The target was flavin-dependent thymidylate synthase from Bacillota.

Target sequence: MLLTWTPEPDLTVARAARLCYSPGGEAQVAEGMAQDEVCRLVARLWEAGHLSPFEHASFQFYVEGSRAMLAQLTRHRIASYSVQSLRYVTPDRPCYVLPPAFRKDPALREIYRSEMARAFGVYRRLLDEGAPPEDARMVLGQGVATRLVATFNARSLHNFFRLRCCRRAQWEIRRIAYDMLREVKRVAPALFERAGSPCESEGRCPEGALSCGRYRHLRRVPAGRGRRGPDPGHSDGDRLE

Starting minibinder sequence: GKAVRDFDRIFDFQEENGLSDGYVMIYLDKAGDDDDDNVDLKIKFPTEEQADKFREFQKQLSFLRDRITVLS

Structure prediction before any mutation:
Amino acid sequence: MLLTWTPEPDLTVARAARLCYSPGGEAQVAEGMAQDEVCRLVARLWEAGHLSPFEHASFQFYVEGSRAMLAQLTRHRIASYSVQSLRYVTPDRPCYVLPPAFRKDPALREIYRSEMARAFGVYRRLLDEGAPPEDARMVLGQGVATRLVATFNARSLHNFFRLRCCRRAQWEIRRIAYDMLREVKRVAPALFERAGSPCESEGRCPEGALSCGRYRHLRRVPAGRGRRGPDPGHSDGDRLE
Amino acid sequence: GKAVRDFDRIFDFQEENGLSDGYVMIYLDKAGDDDDDNVDLKIKFPTEEQADKFREFQKQLSFLRDRITVLS
């Protein structure tokens, strides 16, 4: 899933941020930083809500998922997307996502399979009859798989994880968000130490009466505060799909 | 079809072993193929440990054994 990223992303962000606090110049910027110094500075940036330095690190992902998930993912505008064309279902094979709700119910699973097979057949027949691929694809359901490459900076990722790791997010994009979070924590542990939904990072829920209550069962977030980050209810991302 | 019995075994195994977080994609052999046996699966697990546990189970399948790609 994670393809490529800014080299030493923790240090890259910390180096840029250190310039804001120091009268030093080129020699200080070029100077290395110990990882514990990096971690402390990044934690202070997070606690103060000073997230603009996080924009210095970028992360590129390969993503596979349903057309329904793609419609939600691309609402995160501070990112770059290259989506594989759905002119055909696939060059070699039709593909669709099986929702968890249909796995243990053979009747629901068969209803869904039958409709997916039927829709792909109609799509193929429309193409064989000379329909433009862009029009023929309109018979395909939201569960049809798509592929893309997406690039986010670390600040945009923090906002994405806050919105999409929440239990109120749609199950598919939430799963993809957690996969992305796990991968970026391996390569940028300082930048993403406090990343996740507000209940995971802050030990509270900003949803009020709409809260799922999950925050009451989670381990408390470390001493640092993360409340200066973007408000999960005011993102430019749309959680309604 | 033969695939249906293996699907039931797969999803029972996932539930019984805490592997329900697997992300499941279904591939048809071709567009308009209404034969429910002409499928391959791709299953992605949150961890390599879960994926390895499923790969050991996968060896016990008959029809779908060689039609499943397991990732983490």
């Amino acid at each position: 899933m994670l393809l490529t990223w800014t080299p030493e992303p923790d240090l890259t962000v910390a180096r840029a941020a250190r310039l804001c606090y120091s009268p030093g110049g080129e020699a200080q910027v070029a100077e290395g930083m110990a990882q514990d110094e990096v971690c402390r500075l990044v934690a202070r940036l997070w606690e103060a809500g000073h997230l603009s330095p996080f924009e210095h690190a970028s992360f590129q992902f390969y993503v596979e998922g349903s057309r329904a998930m793609l419609a939600q993912l691309t609402r995160h505008r501070i990112a770059s997307y290259s989506v594989q064309s759905l002119r055909y279902v696939t060059p070699d094979r039709p593909c669709y996502v099986l929702p968890p709700a249909f796995r243990k119910d053979p009747a629901l699973r068969e209803i869904y399979r039958s409709e997916m097979a039927r829709a792909f057949g109609v799509y193929r027949r429309l193409l064989d009859e000379g329909a433009p691929p862009e029009d023929a694809r309109m018979v395909l359901g939201q569960g049809v798989a798509t592929r893309l490459v997406a690039t986010f900076n670390a600040r945009s990722l923090h906002n994405f994880f806050r919105l999409r790791c929440c239990r109120r997010a749609q199950w598919e994009i939430r799963r993809i968000a957690y996969d992305m979070l796990r991968e970026v924590k391996r390569v940028a542990p300082a930048l993403f130490e406090r990343a996740g939904s507000p209940c995971e990072s802050e030990g509270r829920c900003p949803e009020g009466a709409l809260s799922c209550g999950r925050y009451r069962h989670l381990r408390r977030v470390p001493a640092g505060r993360g409340r200066r980050g973007p408000d999960p209810g005011h993102s430019d991302g749309d959680r309604l799909e | 079809g033969k695939a249906v019995r293996d699907f039931d075994r797969i999803f029972d195994f996932q539930e019984e072993n805490g592997l329900s977080d697997g992300y499941v994609m279904i591939y048809l052999d071709k567009a308009g193929d209404d034969d429910d046996d002409n499928v391959d699966l791709k299953i992605k697990f949150p961890t390599e440990e879960q994926a390895d546990k499923f790969r050991e189970f996968q060896k016990q399948l008959s029809f779908l054994r060689d039609r499943i790609t397991v990732l983490s």

All structures and outcomes were computed rather than measured, so each effect on binding should be read as a prediction.

In the first round, the binder substitution I26F appeared to compromise predicted binding. On the binder's first strand, I26 had shared a backbone hydrogen bond with target Y96 and packed against it. Phenylalanine kept the bond but leaned on target L98 instead, while binder L28 lost its packing on target P94. The ring was probably too bulky for this site. The starting design remained the template, the best design so far and the basis for the next round.

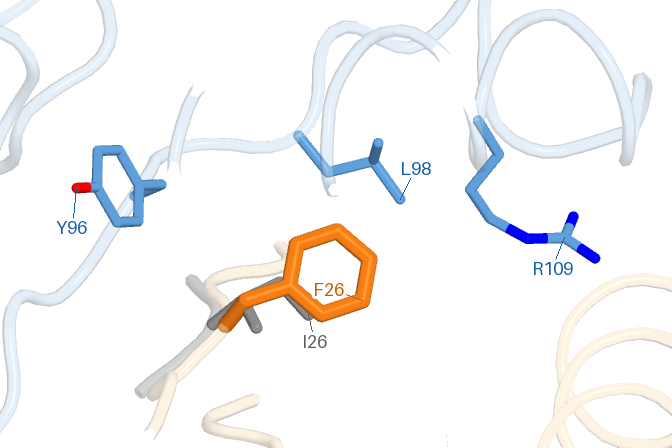
I26F beside target Y96, L98 and R109, with the old side chain in gray, the new one in orange and target residues in blue. Here and below, any dashes link polar atoms that lie close in one sampled model; some don't hold up in repeat predictions, and the text doesn't count them.

When M25Y and D29W were applied together, modelled binding weakened greatly. Binder M25, on the first strand, had rested against target E64 and C95, and D29, in the following loop, had formed a salt bridge with target R93. The variant could not be placed reliably on the target. Either ring may have crowded the interface, and neither was kept.

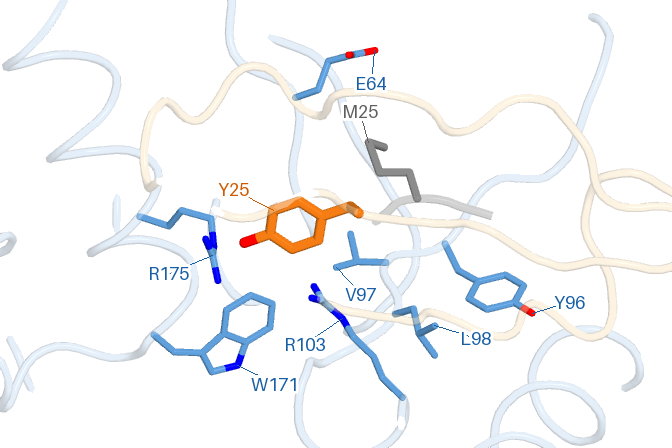
M25Y laid onto the template's pose, among target residues including E64, V97 and W171.

The paired loop substitutions D29K and D33L seemed to do nothing to predicted binding, and the template stood. Lysine gave up the salt bridge and only grazed target R93, while binder position 33 remained at the edge of target A117. Binder D34 gained a hydrogen bond to target S114 but approached the like charge of target E110. The bridge from D29 therefore looked dispensable, at least in this combination.

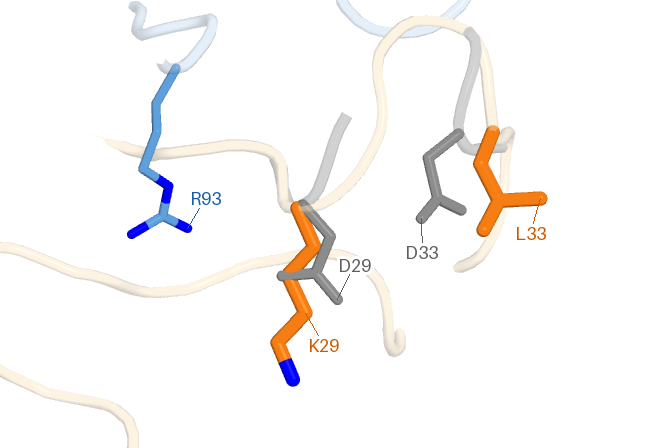
D29K and D33L, shown with target R93.

D29Y was evaluated next, and this binder was predicted to bind far more weakly than the template. No dependable bound arrangement emerged. Since the lysine variant had lost the same bridge to target R93 without penalty, the likelier cause was a bulky aromatic ring in this part of the loop.

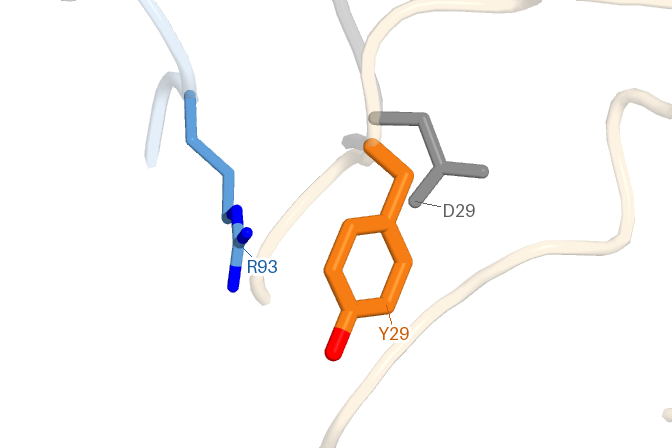
D29Y, shown with target R93.

With G22E in place, the template was expected to be much the better binder. Binder G22, just before the first strand, had hydrogen-bonded through its backbone to target R103, but the glutamate variant found no convincing placement. Although an acid might seem suited to a neighboring arginine, the loop may have been unable to house a long, charged side chain.

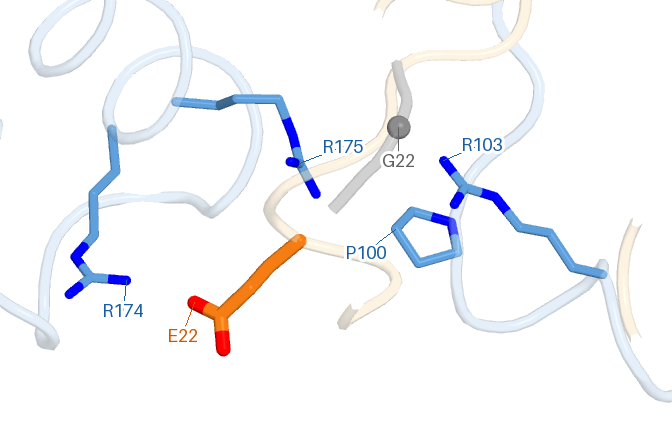
G22E laid onto the template's pose, near target P100, R103, R174 and R175.

Taken on its own, Y23H appeared to favor binding in the prediction. On the first strand, tyrosine had packed against target V97, W171, E172 and R175 and hydrogen-bonded to E172. Histidine kept that bond and the packing on E172 and R175, while binder M25 and L28 gained contact with target V97 and C95, respectively. A smaller polar ring plausibly let the strand settle more closely. This variant became the template.

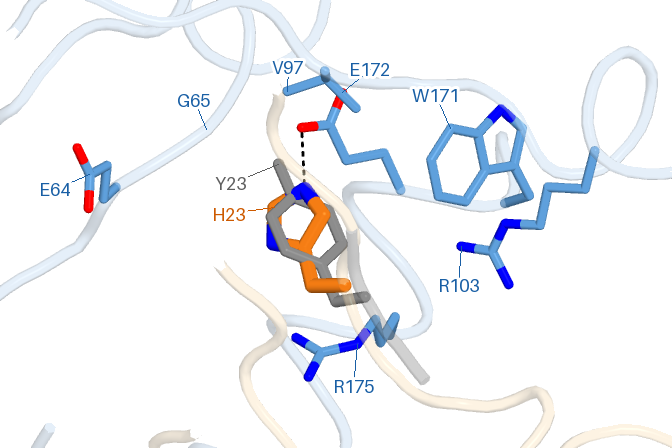
Y23H among target residues including V97, W171, E172 and R175.

According to the calculations, F7K with F45A severely compromised binding. Binder F7, in the first helix, had lain against target R109, whereas F45, on the second strand, had scarcely reached target R175. The variant had no reliable position on the target. Both rings may have supported the binder's own fold, but their effects could not be separated.

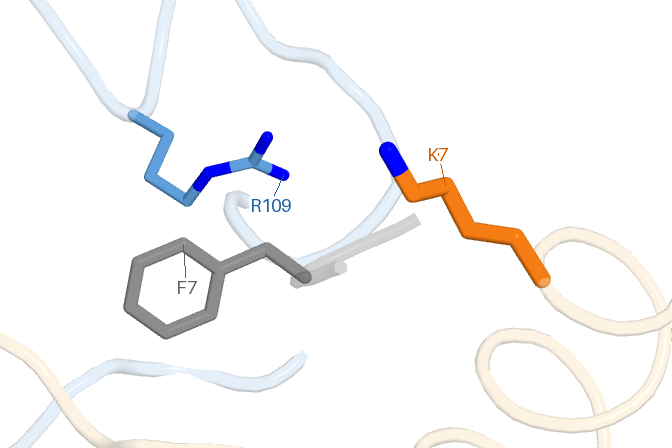
F7K laid onto the template's pose, beside target R109.

When I26R was applied, the predicted hold on the target weakened sharply. Isoleucine had supplied backbone pairing and packing at target Y96, and with arginine no credible complex formed. Together with the phenylalanine result, this suggested a site that needed a compact, nonpolar side chain.

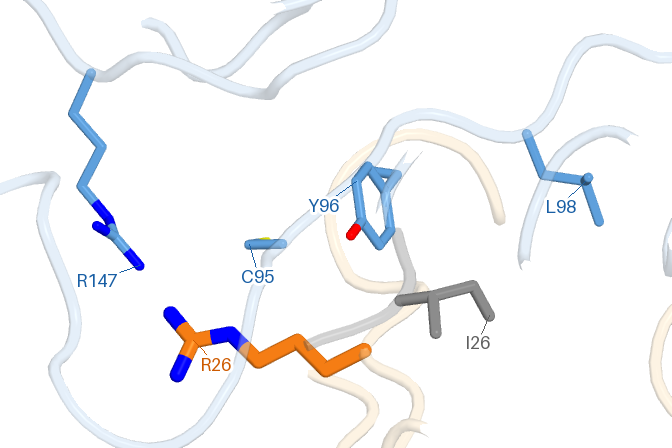
I26R with target C95, Y96, L98 and R147.

The combination of D12N and D36P seemed to help modelled binding. In the first helix, asparagine surrendered a salt bridge to target K104 and kept only a glancing contact. In the long loop, proline packed on target R113, where aspartate had had no steady partner. Binder L28 and A31 also regained packing on target A117 and R124, respectively. Proline may have steadied the loop, but neither substitution was tested alone. Both joined Y23H in the template.

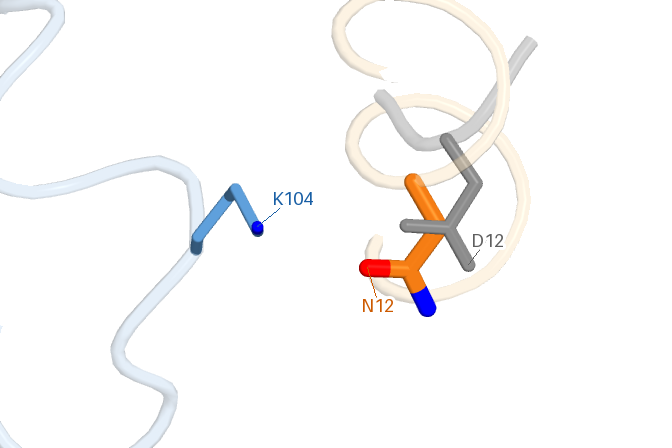
D12N beside target K104.

F45E was evaluated, and its computed binding fell far below the template's. The phenylalanine had only brushed target R175, yet the variant could not be positioned with any certainty. So marginal a contact did not explain the loss; a charge here more probably disturbed the binder's hydrophobic core.

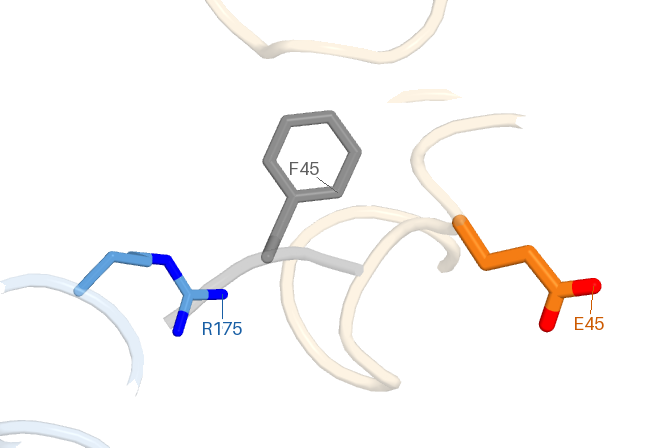
F45E laid onto the template's pose, near target R175.

Once D8Y and Y27I were introduced, the template was predicted to be the better binder by a wide margin. Binder D8, in the first helix, had formed a salt bridge with target R109, and Y27, on the first strand, had packed on target R93 and C95. No trustworthy complex remained, and either substitution could have been responsible.

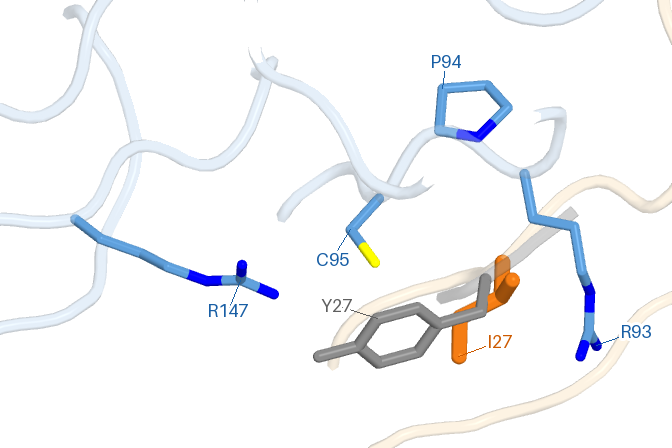
Y27I with target R93, P94, C95 and R147.

By itself, L28K appeared to disfavor modelled binding. Just past the first strand, leucine had nestled against target P94, Y96 and A117. Lysine retained the packing and backbone pairing with P94, but lost the other packing and a backbone hydrogen bond to target R93. A renewed salt bridge from binder D29 to R93 did not compensate. This largely nonpolar patch apparently suited a charged tip poorly.

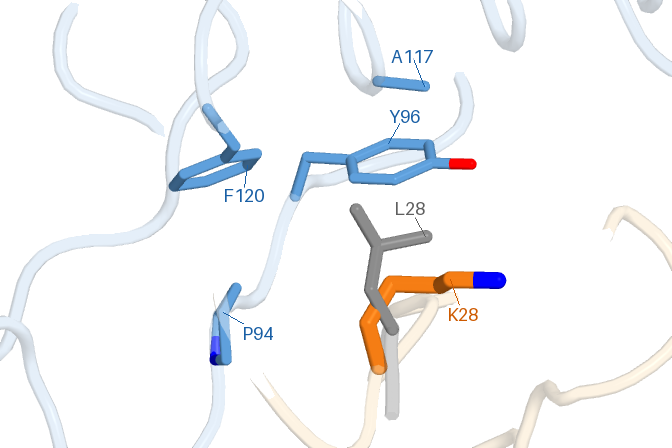
L28K with target P94, Y96, A117 and F120.

In the prediction, F11Q with Y27Q appeared to compromise binding. In the first helix, binder position 11 exchanged packing on target L98 and R103 for contact with K104, while position 27 kept target R93 but lost C95. Binder E15 also lost its salt bridge to K104. New hydrogen bonds elsewhere seemed a poor trade for the aromatic packing, though the cost could not be assigned to either ring.

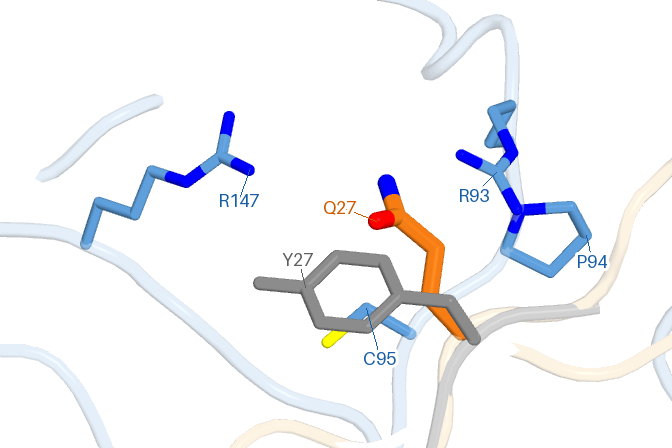
Y27Q with target R93, P94, C95 and R147.

When I26V was applied, predicted binding persisted essentially unchanged. Valine preserved both the backbone hydrogen bond and the packing at target Y96. Like isoleucine, it is compact, branched and well suited to a strand, which probably explained why it was tolerated where phenylalanine and arginine were not. The template kept isoleucine.

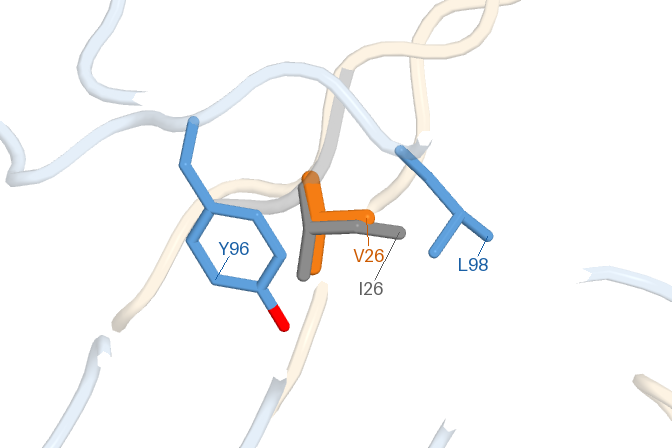
I26V beside target Y96 and L98.

The G22A substitution seemed to help computed binding and was carried into the template. The backbone hydrogen bond to target R103 survived, and binder K44 gained a salt bridge to target D179. Alanine made no new contact of its own. Its methyl group may have restrained the loop without the length or charge of glutamate.

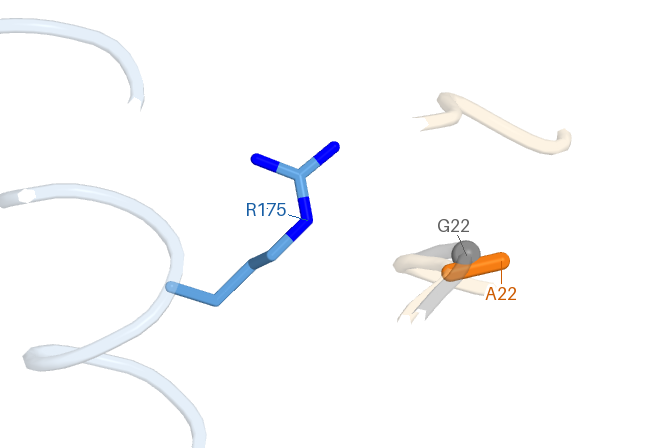
G22A near target R175.

G32D was evaluated, and this binder was expected to bind more weakly than the template. In the long loop, glycine had lightly touched target F120 and G121, whereas aspartate made a backbone hydrogen bond to target R113. Despite some packing gained elsewhere, binder Y27 lost target C95, binder A31 lost target F120, and binder L28 lost its hydrogen bond to target R93. Glycine may have allowed a loop shape that aspartate disfavored.

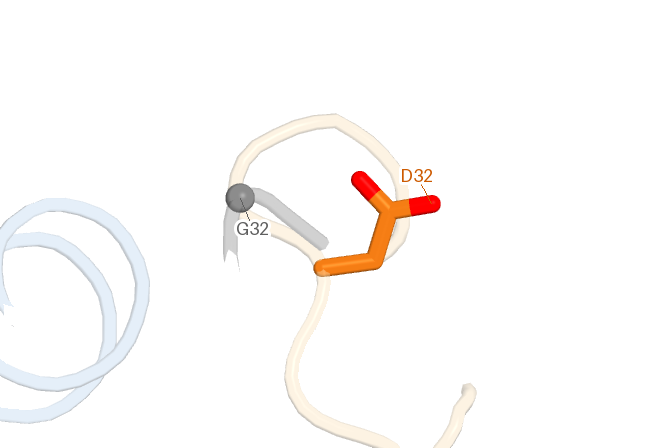
G32D, with the earlier binder laid onto the new pose and no target residue near enough to be drawn.

With Y27L in place, the template was predicted to be by far the better binder. Leucine still packed on target R93 and C95 and added a backbone hydrogen bond to R93, so local contacts did not explain the loss. Farther away, binder H23 lost target W171, binder A31 lost target F120 and R124, and binder K42 neared the like charge of target R147. Tyrosine may have helped to align the whole interface.

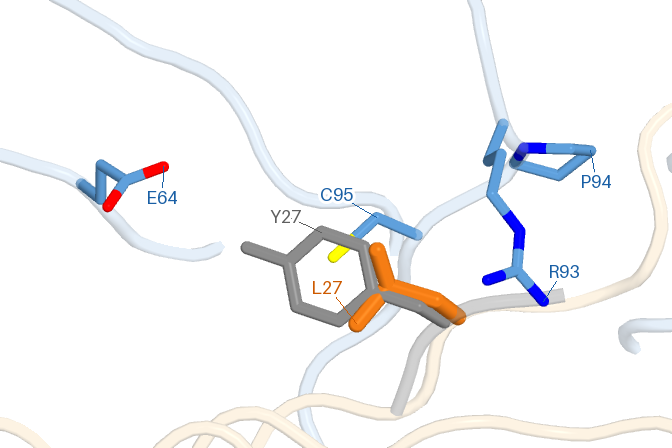
Y27L with target E64, R93, P94 and C95.

Taken alone, L28M appeared neutral for predicted binding. Methionine kept leucine's backbone hydrogen bonds and its packing on target P94 and Y96, and also reached target A117 and F120. The cost of ordering a more flexible side chain may have offset that extra contact. Leucine was retained.

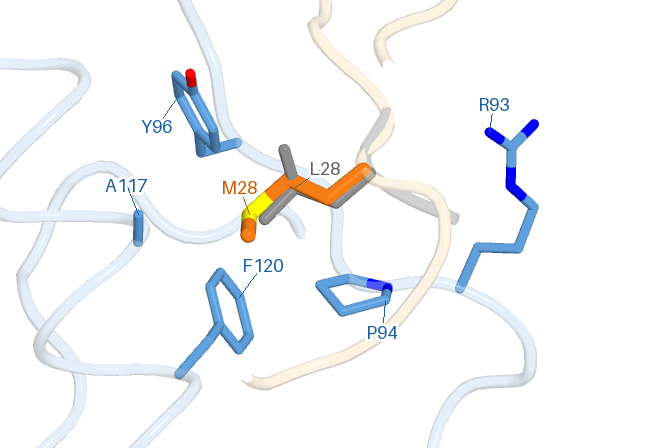
L28M with target R93, P94, Y96, A117 and F120.

The best design of the series carried D12N, G22A, Y23H and D36P. It was predicted to bind far better than the starting design, and its interface was modelled with confidence.

Final sequence: GKAVRDFDRIFNFQEENGLSDAHVMIYLDKAGDDDPDNVDLKIKFPTEEQADKFREFQKQLSFLRDRITVLS

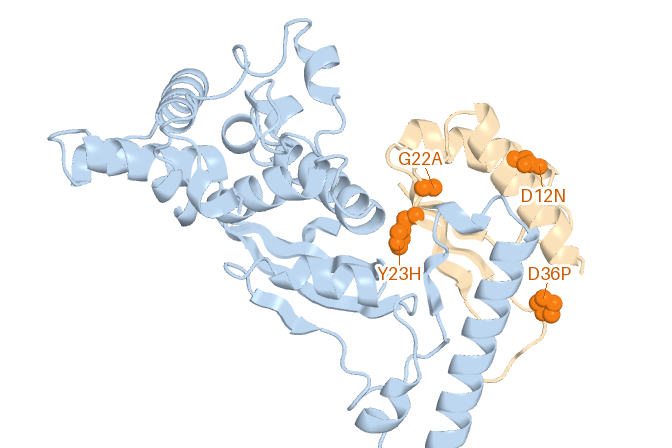
The whole final complex, with the target in pale blue, the binder in pale orange and the side chains that differ from the start as orange spheres.

The predictions favored a binder whose V24, I26 and L28 paired backbone to backbone with target L98, Y96 and P94. Along that stretch of the binder, they preferred alanine at 22, histidine at 23 to hydrogen-bond with target E172, isoleucine or valine at 26, tyrosine at 27, and leucine or methionine at 28.

Around this strand, the favored design set binder F7 against target R109 and binder F11 against target L98 and R103. Its acids D8, E15, D34 and D40 met target R109, K104, R113 and R93, and its lysines K42 and K44 met target E64 and D179, although none of these contacts was tested in isolation. Binder N12 and P36 were supported only as a pair.

The predictions argued against long, charged side chains at binder positions 22, 26 and 28, aromatic rings at 26 and 29, leucine at 27, and an acid in place of G32 or F45. They also gave no reason to pursue added contacts for their own sake, since side chains that preserved the fit of the strand and its loops seemed to matter more.